User: The target is a GFA family protein from Hyphomicrobiales.

Target sequence: MNQHAHLEGGCQCGAVRYRLTTQPRWVGHCHCRMCQKAHGAPLVSWVAVPSNSVVFTKGLLKYYRSSEKAERGFCPECGTPIACVPASRPGEAPSIDLALATFDDPRTFAPMMHVWCDSAMPWLPINDHLPRFGQGITADDAAE

Starting nanobody, numbered sequentially: EVQLVESGGGLVQAGGSLRLSCVASGINVRSAPLAWYRQPPGNERDWVATILFKYIKYADSVKGRFTVSRDNAKNTLYLQMNSLEPEDTATYYCWDQMFRIWGQGTLVTVSS

The two are predicted to dock like this:
């Protein structure tokens, strides 16, 4: 079975296209206020990968620096928000989060956690049994 | 390919204990989003516990009696079940949330 097509995605208008070259590092739901505002939504589902694992096969994103810690990429033609690029510290490998809903077949990804649940909208109940972190993932949370 | 294989089920008297194993391949239990579910005879599959990194959460019905743990060297997830009740009778399944894969299940029967 050829699974490579499910690793592709893009904006609504087709001007921006991308492809992953590796499996995701993680997939999750972010409830933070910045994600909520950037997407006009109560949460955003993200597919996180190393930055060098994304190939933009058509077009380029326009970026907005939403904070000292992050840039947000969107299609300059149609506005589809696609990427969140956290600021790298010296010596850390660059990473990029891609909006799960912009993949061609987003059903092939299964989110594994909820983060920033301290900002979750109370009128949108969460009924799954996924781990729920009040804020982001820390080194202690990921410790072996 | 990802596989999960449960074992350790059997017949046990009420009040007894049993430890289930879920041996994984194709994933690393250290960082995989894993869960235990159970399906009582003739009923729906019910959530029992979730583990991801150091996060562990239990269903209210098993809290304090069941414990999830991992042996990273054996790539194995465990469910220690204590103070078993007849209502715990079910087929127990290991689940990987990211790949959406079930194990084959292992039957636990708790007699009164």
């Amino acid at each position: 079975m050829n699974q490579h097509a499910h690793l592709e995605g893009g904006c609504q208008c087709g001007a921006v296209r991308y492809r992953l070259t590796t499996q995701p590092r993680w997939v999750g739901h972010c409830h933070c206020r910045m994600c909520q505002k950037a997407h006009g939504a109560p949460l955003v589902s993200w597919v996180a990968v190393p930055s060098n694992s994304v190939v933009f096969t058509k077009g380029l994103l326009k970026y907005y620096r939403s904070s000292e810690k992050a840039e947000r990429g969107f299609c300059p033609e149609c506005g589809t928000p696609i990427a969140c690029v956290p600021a790298s510290r010296p010596g850390e490998a660059p990473s990029i989060d891609l909006a799960l809903a912009t993949f061609d077949d987003p059903r092939t990804f299964a989110p594994m956690m909820h983060v920033w649940c301290d900002s979750a909208m109370p009128w949108l109940p969460i009924n799954d049994h996924l781990p729920r972190f009040g804020q982001g993932i820390t080194a202690d949370d990921a410790a072996e | 390919e990802v596989q999960l294989v449960e074992s350790g089920g059997g017949l046990v008297q009420a009040g007894g204990s049993l430890r289930l194993s879920c041996v994984a391949s194709g994933i690393n239990v250290r960082s995989a989003p894993l869960a235990w579910y159970r399906q009582p005879p003739g009923n729906e599959r019910d959530w029992v516990a979730t583990i991801l990194f150091k996060y562990i959460k239990y269903a209210d019905s098993v809290k304090g009696r069941f414990t999830v743990s991992r042996d990273n060297a054996k790539n194995t997830l465990y469910l220690q079940m204590n103070s078993l009740e007849p209502e715990d009778t079910a087929t127990y399944y290991c689940w990987d949330q990211m790949f959406r894969i079930w194990g084959q299940g292992t039957l636990v029967t708790v007699s009164s």

All structures and binding effects here are computed predictions, not laboratory measurements.

What happens with asparagine in place of Phe53 and tryptophan in place of Tyr55, both in the nanobody's CDR2?

Expert: Predicted affinity falls sharply. In the starting design, our baseline, Phe53 rests against the target's Asp141 and Ala142, and Tyr55 against its Pro131 and Phe133. The variant has no reliable pose, so either lost nonpolar surface at 53 or extra bulk at 55 could be responsible.

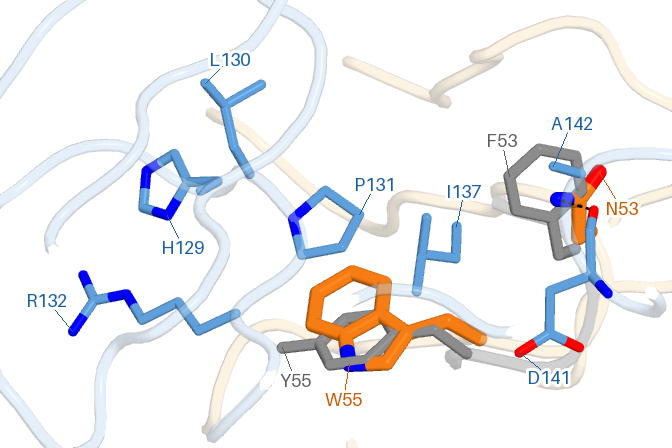
Asn53 and Trp55 with target Pro131, Asp141 and Ala142; close-ups show old side chains in gray, new ones in orange and target residues in blue. In every panel, a dashed line is a polar contact in that particular model; the discussion ignores those that don't recur across predictions.

User: What about tyrosine in place of Phe53 and lysine in place of Tyr55?

Expert: Predicted affinity holds about level, and the baseline stays. Tyr53 keeps the old contacts and adds the target's Ile137. Lys55 still lies against target Pro131 and Phe133 and hydrogen-bonds to the Arg132 backbone. Its long carbon stem may substitute for the ring.

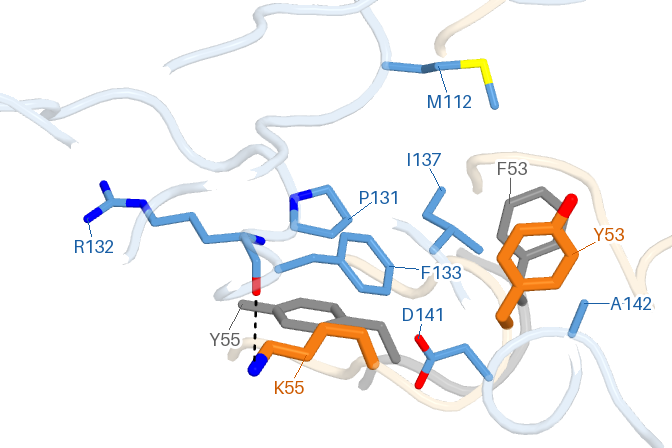
Tyr53 and Lys55 with target Pro131, Arg132, Phe133 and Ile137.

User: And alanine in place of Leu52, with phenylalanine in place of Met98 in CDR3?

Expert: The pair is predicted to be very harmful. Leu52 normally meets a hydrophobic patch of target Met112, Met113 and Pro131, while Met98 touches target Pro24. No credible complex emerges. Alanine may leave a gap, or the rigid ring may fit less well than flexible methionine.

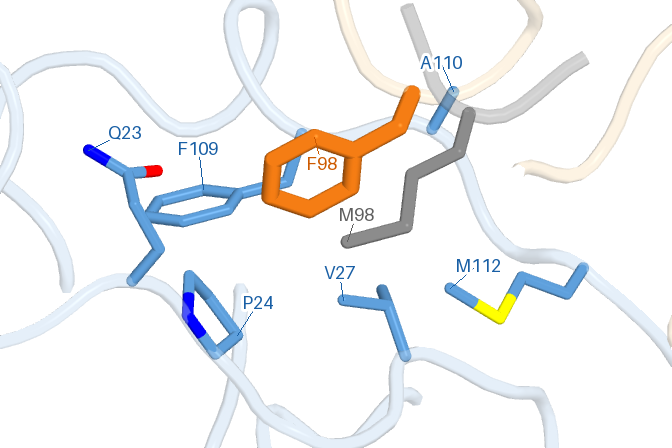
Phe98 with target Pro24, Val27 and Phe109.

User: How does serine in place of Leu52 fare, with phenylalanine in place of Tyr55?

Expert: The modelled interaction gets much weaker, with no dependable pose. Small, polar serine seems a poor match for the target's two methionines, though the loss of Tyr55's hydroxyl could also matter.

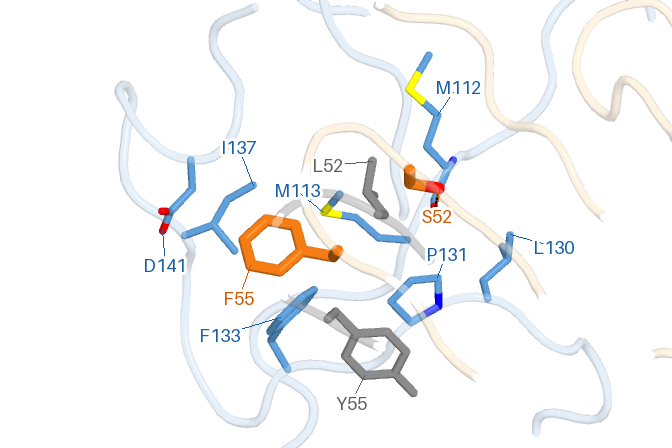
Ser52 and Phe55 with target Met112, Met113, Pro131 and Phe133.

User: Suppose we put threonine in place of Tyr55 and tyrosine in place of Met98.

Expert: Predicted affinity drops steeply, and the nanobody's placement becomes uncertain. Threonine may be too short to cover target Pro131 and Phe133. Both rings tried at 98, near target Pro24, have fared badly, but each came with another change.

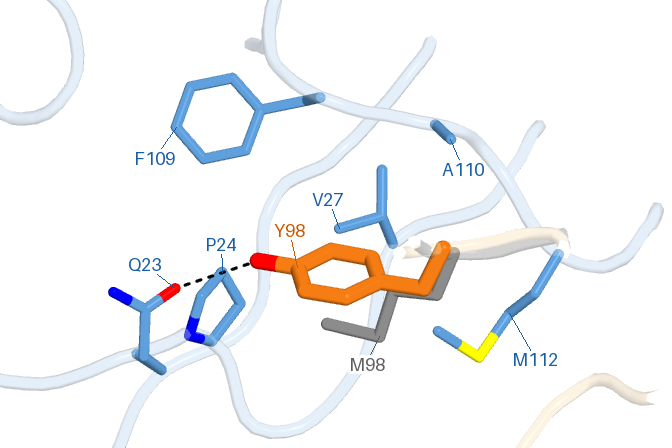
Tyr98 with target Pro24, Val27 and Phe109.

User: What does histidine in place of Phe53 do, with glycine in place of Arg100 in CDR3?

Expert: Together they are predicted to be very harmful. Arg100 hydrogen-bonds to the target's Arg107 backbone and leans on its Ala110. Glycine removes that side chain and may loosen the loop, while histidine makes position 53 more polar. Without a trustworthy pose, both explanations are tentative.

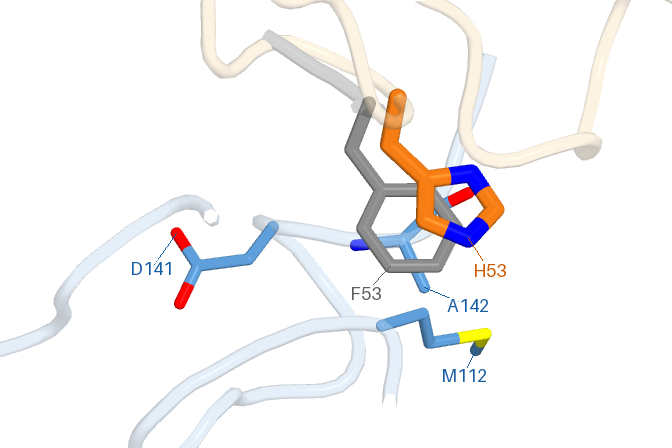
His53 with target Met112, Asp141 and Ala142.

User: How about phenylalanine in place of both Tyr55 and CDR3's Gln97?

Expert: The modelled interaction gets far weaker, and no convincing pose remains. Gln97 hydrogen-bonds to the target's Pro111 backbone and touches its Leu130. A phenylalanine side chain cannot make such a bond, although the change at 55 may contribute too.

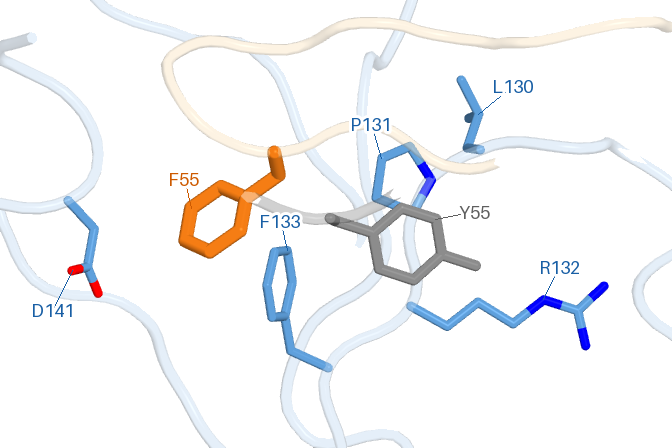
Phe55 with target Pro131, Arg132 and Phe133.

User: In CDR1, what about threonine in place of Ser31 and alanine in place of Pro33?

Expert: Predicted affinity rises sharply, and this variant becomes the baseline. Local contacts hardly differ: position 31 still grazes target Met112, and 33 still rests on it. The gains appear at the nanobody's Met98, which adds contacts with target Phe109 and Met112 and a backbone-to-backbone hydrogen bond with Ala110. Removing proline's ring may let CDR3 settle closer, but the two changes cannot be separated.

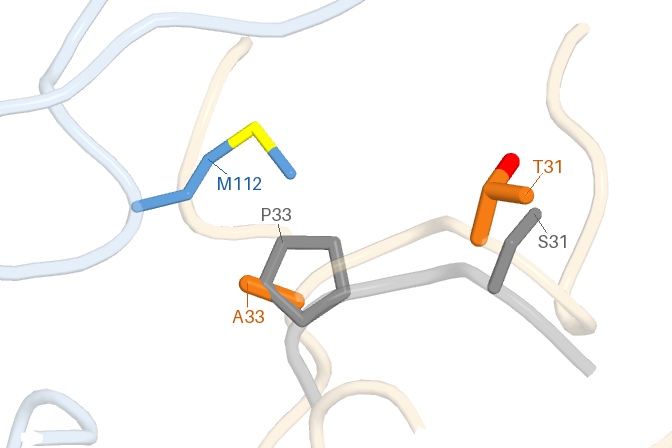
Thr31 and Ala33 with target Met112.

User: What follows from arginine in place of Gly26 in CDR1, and asparagine in place of Tyr55?

Expert: The modelled interaction gets weaker than the new baseline's. Arg26 loses glycine's faint touch on target Gln23. Asn55 keeps target Pro131 and Phe133 as neighbors, and the nanobody's Arg30 even gains a salt bridge to target Glu144. These contacts do not readily explain the decline.

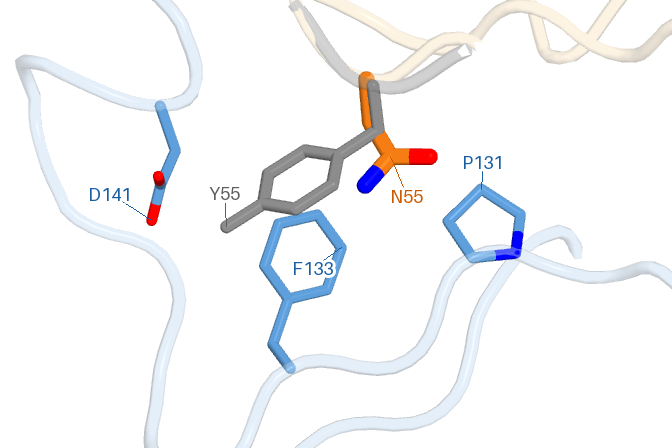
Asn55 with target Pro131, Phe133 and Asp141.

User: And methionine in place of Ala33, with asparagine in place of Lys54 in CDR2?

Expert: Predicted affinity falls. Met33 reaches beyond target Met112 to Leu130 and Pro131, and position 54 shifts from target Asp140 to Ala139. However, the nanobody's framework Trp47 loses target His129, and Met98 loses target Phe109. The longer side chain may push the partners out of alignment, and removing a positive charge beside aspartate may also cost something.

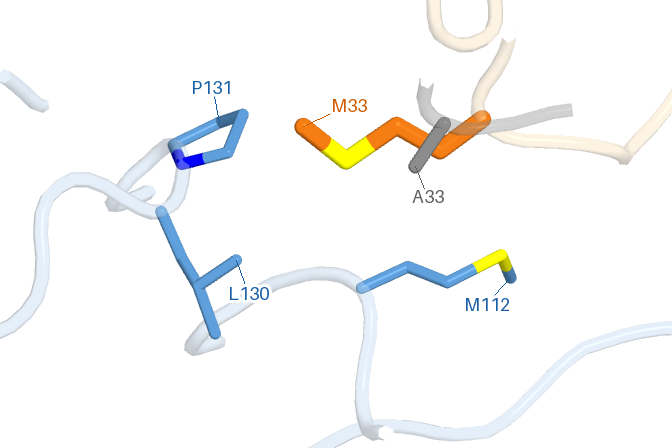
Met33 with target Met112, Leu130 and Pro131.

User: What if CDR3 has leucine in place of both Phe99 and Arg100?

Expert: The changes are predicted to be roughly harmless, and the baseline stands. Leu99 preserves the contacts with target Gln23 and Phe109, suggesting that a ring is unnecessary. Leu100 stays against target Ala110 but gives up the hydrogen bond to Arg107.

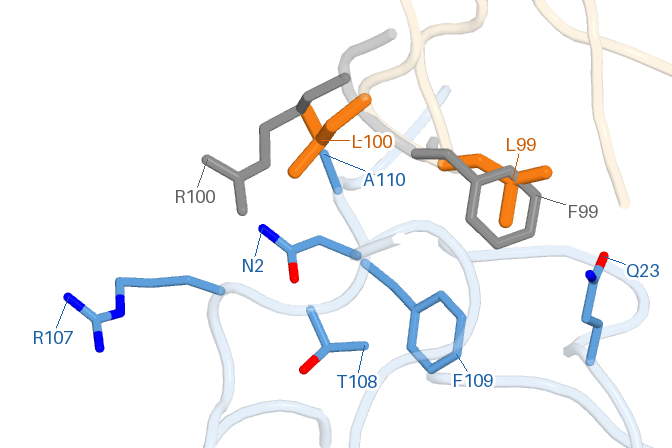
Leu99 and Leu100 with target Gln23, Arg107, Phe109 and Ala110.

User: How about threonine in place of Lys57 in CDR2, and alanine in place of Phe99?

Expert: Predicted affinity falls a long way. Lys57 has no lasting target contact, and threonine only brushes target His129. Ala99 loses target Gln23 and Phe109, while neighboring Met98 gains target Trp26 but leaves Pro24, Val27 and Phe109. A bulky residue at 99 may brace this stretch of the loop.

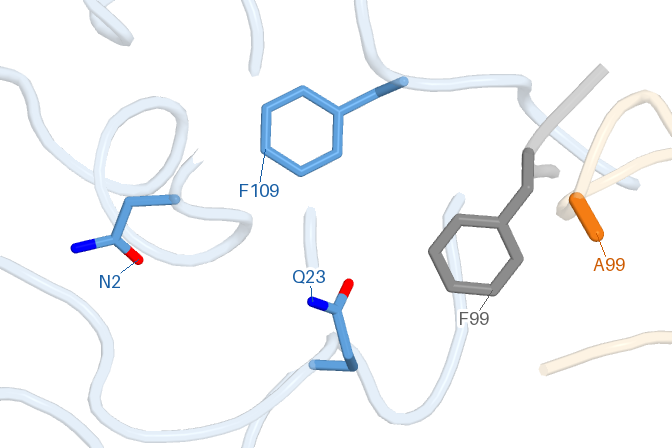
Ala99 with target Gln23 and Phe109.

User: And valine in place of Ala32 in CDR1, with serine in place of Phe99?

Expert: Again the modelled interaction gets much weaker. Position 32 only skims target Met112 either way. Ser99 makes no stable contact, and Met98 loses target Pro24, Phe109 and its backbone bond to Ala110. With leucine tolerated, the two small replacements suggest that 99 needs hydrophobic bulk.

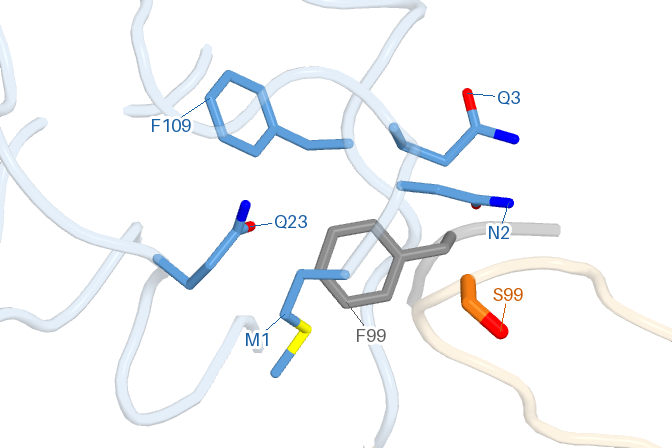
Ser99 with target Gln23 and Phe109.

User: In CDR2, what about valine in place of Thr50 and tyrosine in place of Leu52?

Expert: This combination is predicted to be very harmful and yields no reliable pose. Thr50 sits against target Pro131, and valine has a similar shape but no hydroxyl for hydrogen bonding. Tyrosine may also crowd the space leucine fills beside target Met113 and Pro131.

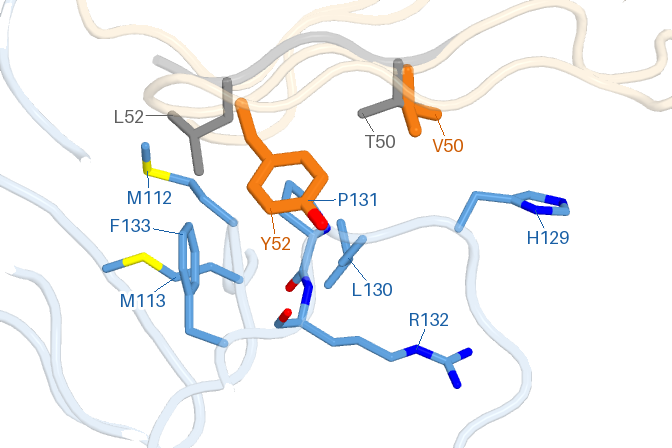
Val50 and Tyr52, overlaid on the baseline's pose, with target Met113, His129 and Pro131.

User: What happens with leucine in place of Phe53 and glutamine in place of Arg100?

Expert: Predicted affinity rises, so both changes join the baseline. Leu53 retains target Asp141 and Ala142 and adds Ile137, a natural hydrophobic partner. Gln100 keeps target Ala110 and hydrogen-bonds to the backbones of both Arg107 and Thr108, which suits a neutral amide. Either change could supply the gain, and similar contacts appeared earlier without one.

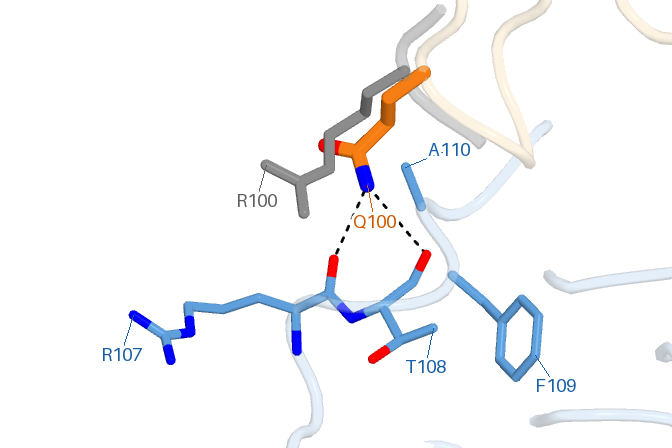
Gln100 with target Arg107, Thr108 and Ala110.

User: How does glutamate in place of Gly26 fare, with isoleucine in place of Leu52?

Expert: The modelled interaction gets far weaker. Glu26 loses the light contact with target Gln23. Ile52 keeps target Met113 and Pro131 and adds Met112, but nearby Thr50 loses both Pro131 and its hydrogen bond to the target's His129 backbone. Isoleucine's branching near the backbone may displace its neighbor, or CDR1 may depend on glycine's flexibility.

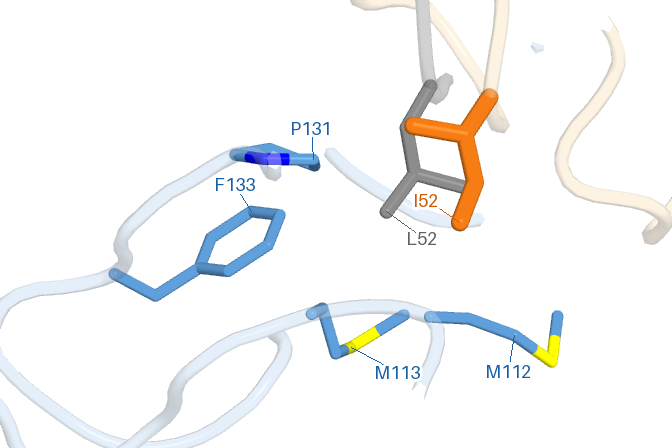
Ile52 with target Met112, Met113 and Pro131.

User: And serine in place of Arg30 in CDR1, with aspartate in place of Ala33?

Expert: Predicted affinity drops heavily, leaving no credible pose. Serine probably cannot reach target Glu144 as arginine does, and aspartate would put a charge against the target's hydrophobic Met112. Either could account for the loss.

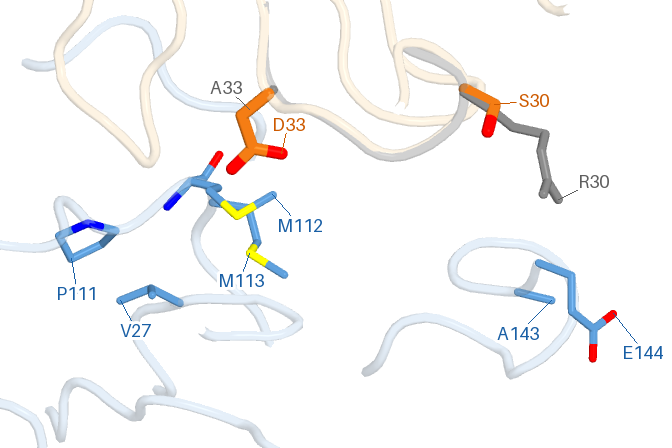
Ser30 and Asp33, overlaid on the baseline's pose, with target Met112 and Glu144.

User: Which design comes out best, and what does this target want from a binder?

Expert: The best carries Thr31, Ala33, Leu53 and Gln100. Its predicted affinity is far above the starting design's, and its interface is modelled with confidence.

Its sequence is: EVQLVESGGGLVQAGGSLRLSCVASGINVRTAALAWYRQPPGNERDWVATILLKYIKYADSVKGRFTVSRDNAKNTLYLQMNSLEPEDTATYYCWDQMFQIWGQGTLVTVSS

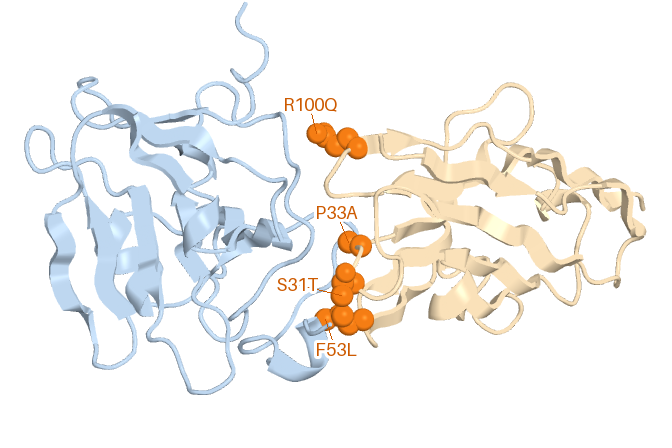
The whole final complex, with the target in pale blue, the nanobody in pale orange and side chains that differ from the start as orange spheres.

The predictions favor closely fitted hydrophobic side chains supported by hydrogen bonds to the target's backbone. Changes always came in pairs, so single-position preferences are inferences.

In CDR1, they favor a small, uncharged residue at 33 against target Met112, alongside Thr31, with Arg30 near target Glu144. In CDR2, Thr50 bonds to the target's His129 backbone, Leu52 covers its Met113 and Pro131, and Leu53 meets its Ile137, Asp141 and Ala142. Position 55 takes tyrosine or lysine over target Pro131, while framework Trp47 rests on target His129.

In CDR3, they favor Gln97 and Gln100 for bonds to the target's backbone at Pro111, Arg107 and Thr108. Flexible Met98 spans target Pro24, Trp26, Val27 and Met112, and position 99 needs phenylalanine or leucine against target Gln23 and Phe109.

The predictions argue against replacing Gly26 or Leu52, bulk or charge at 33, asparagine or histidine at 53, rings at 97 or 98, and small residues at 99 or 100.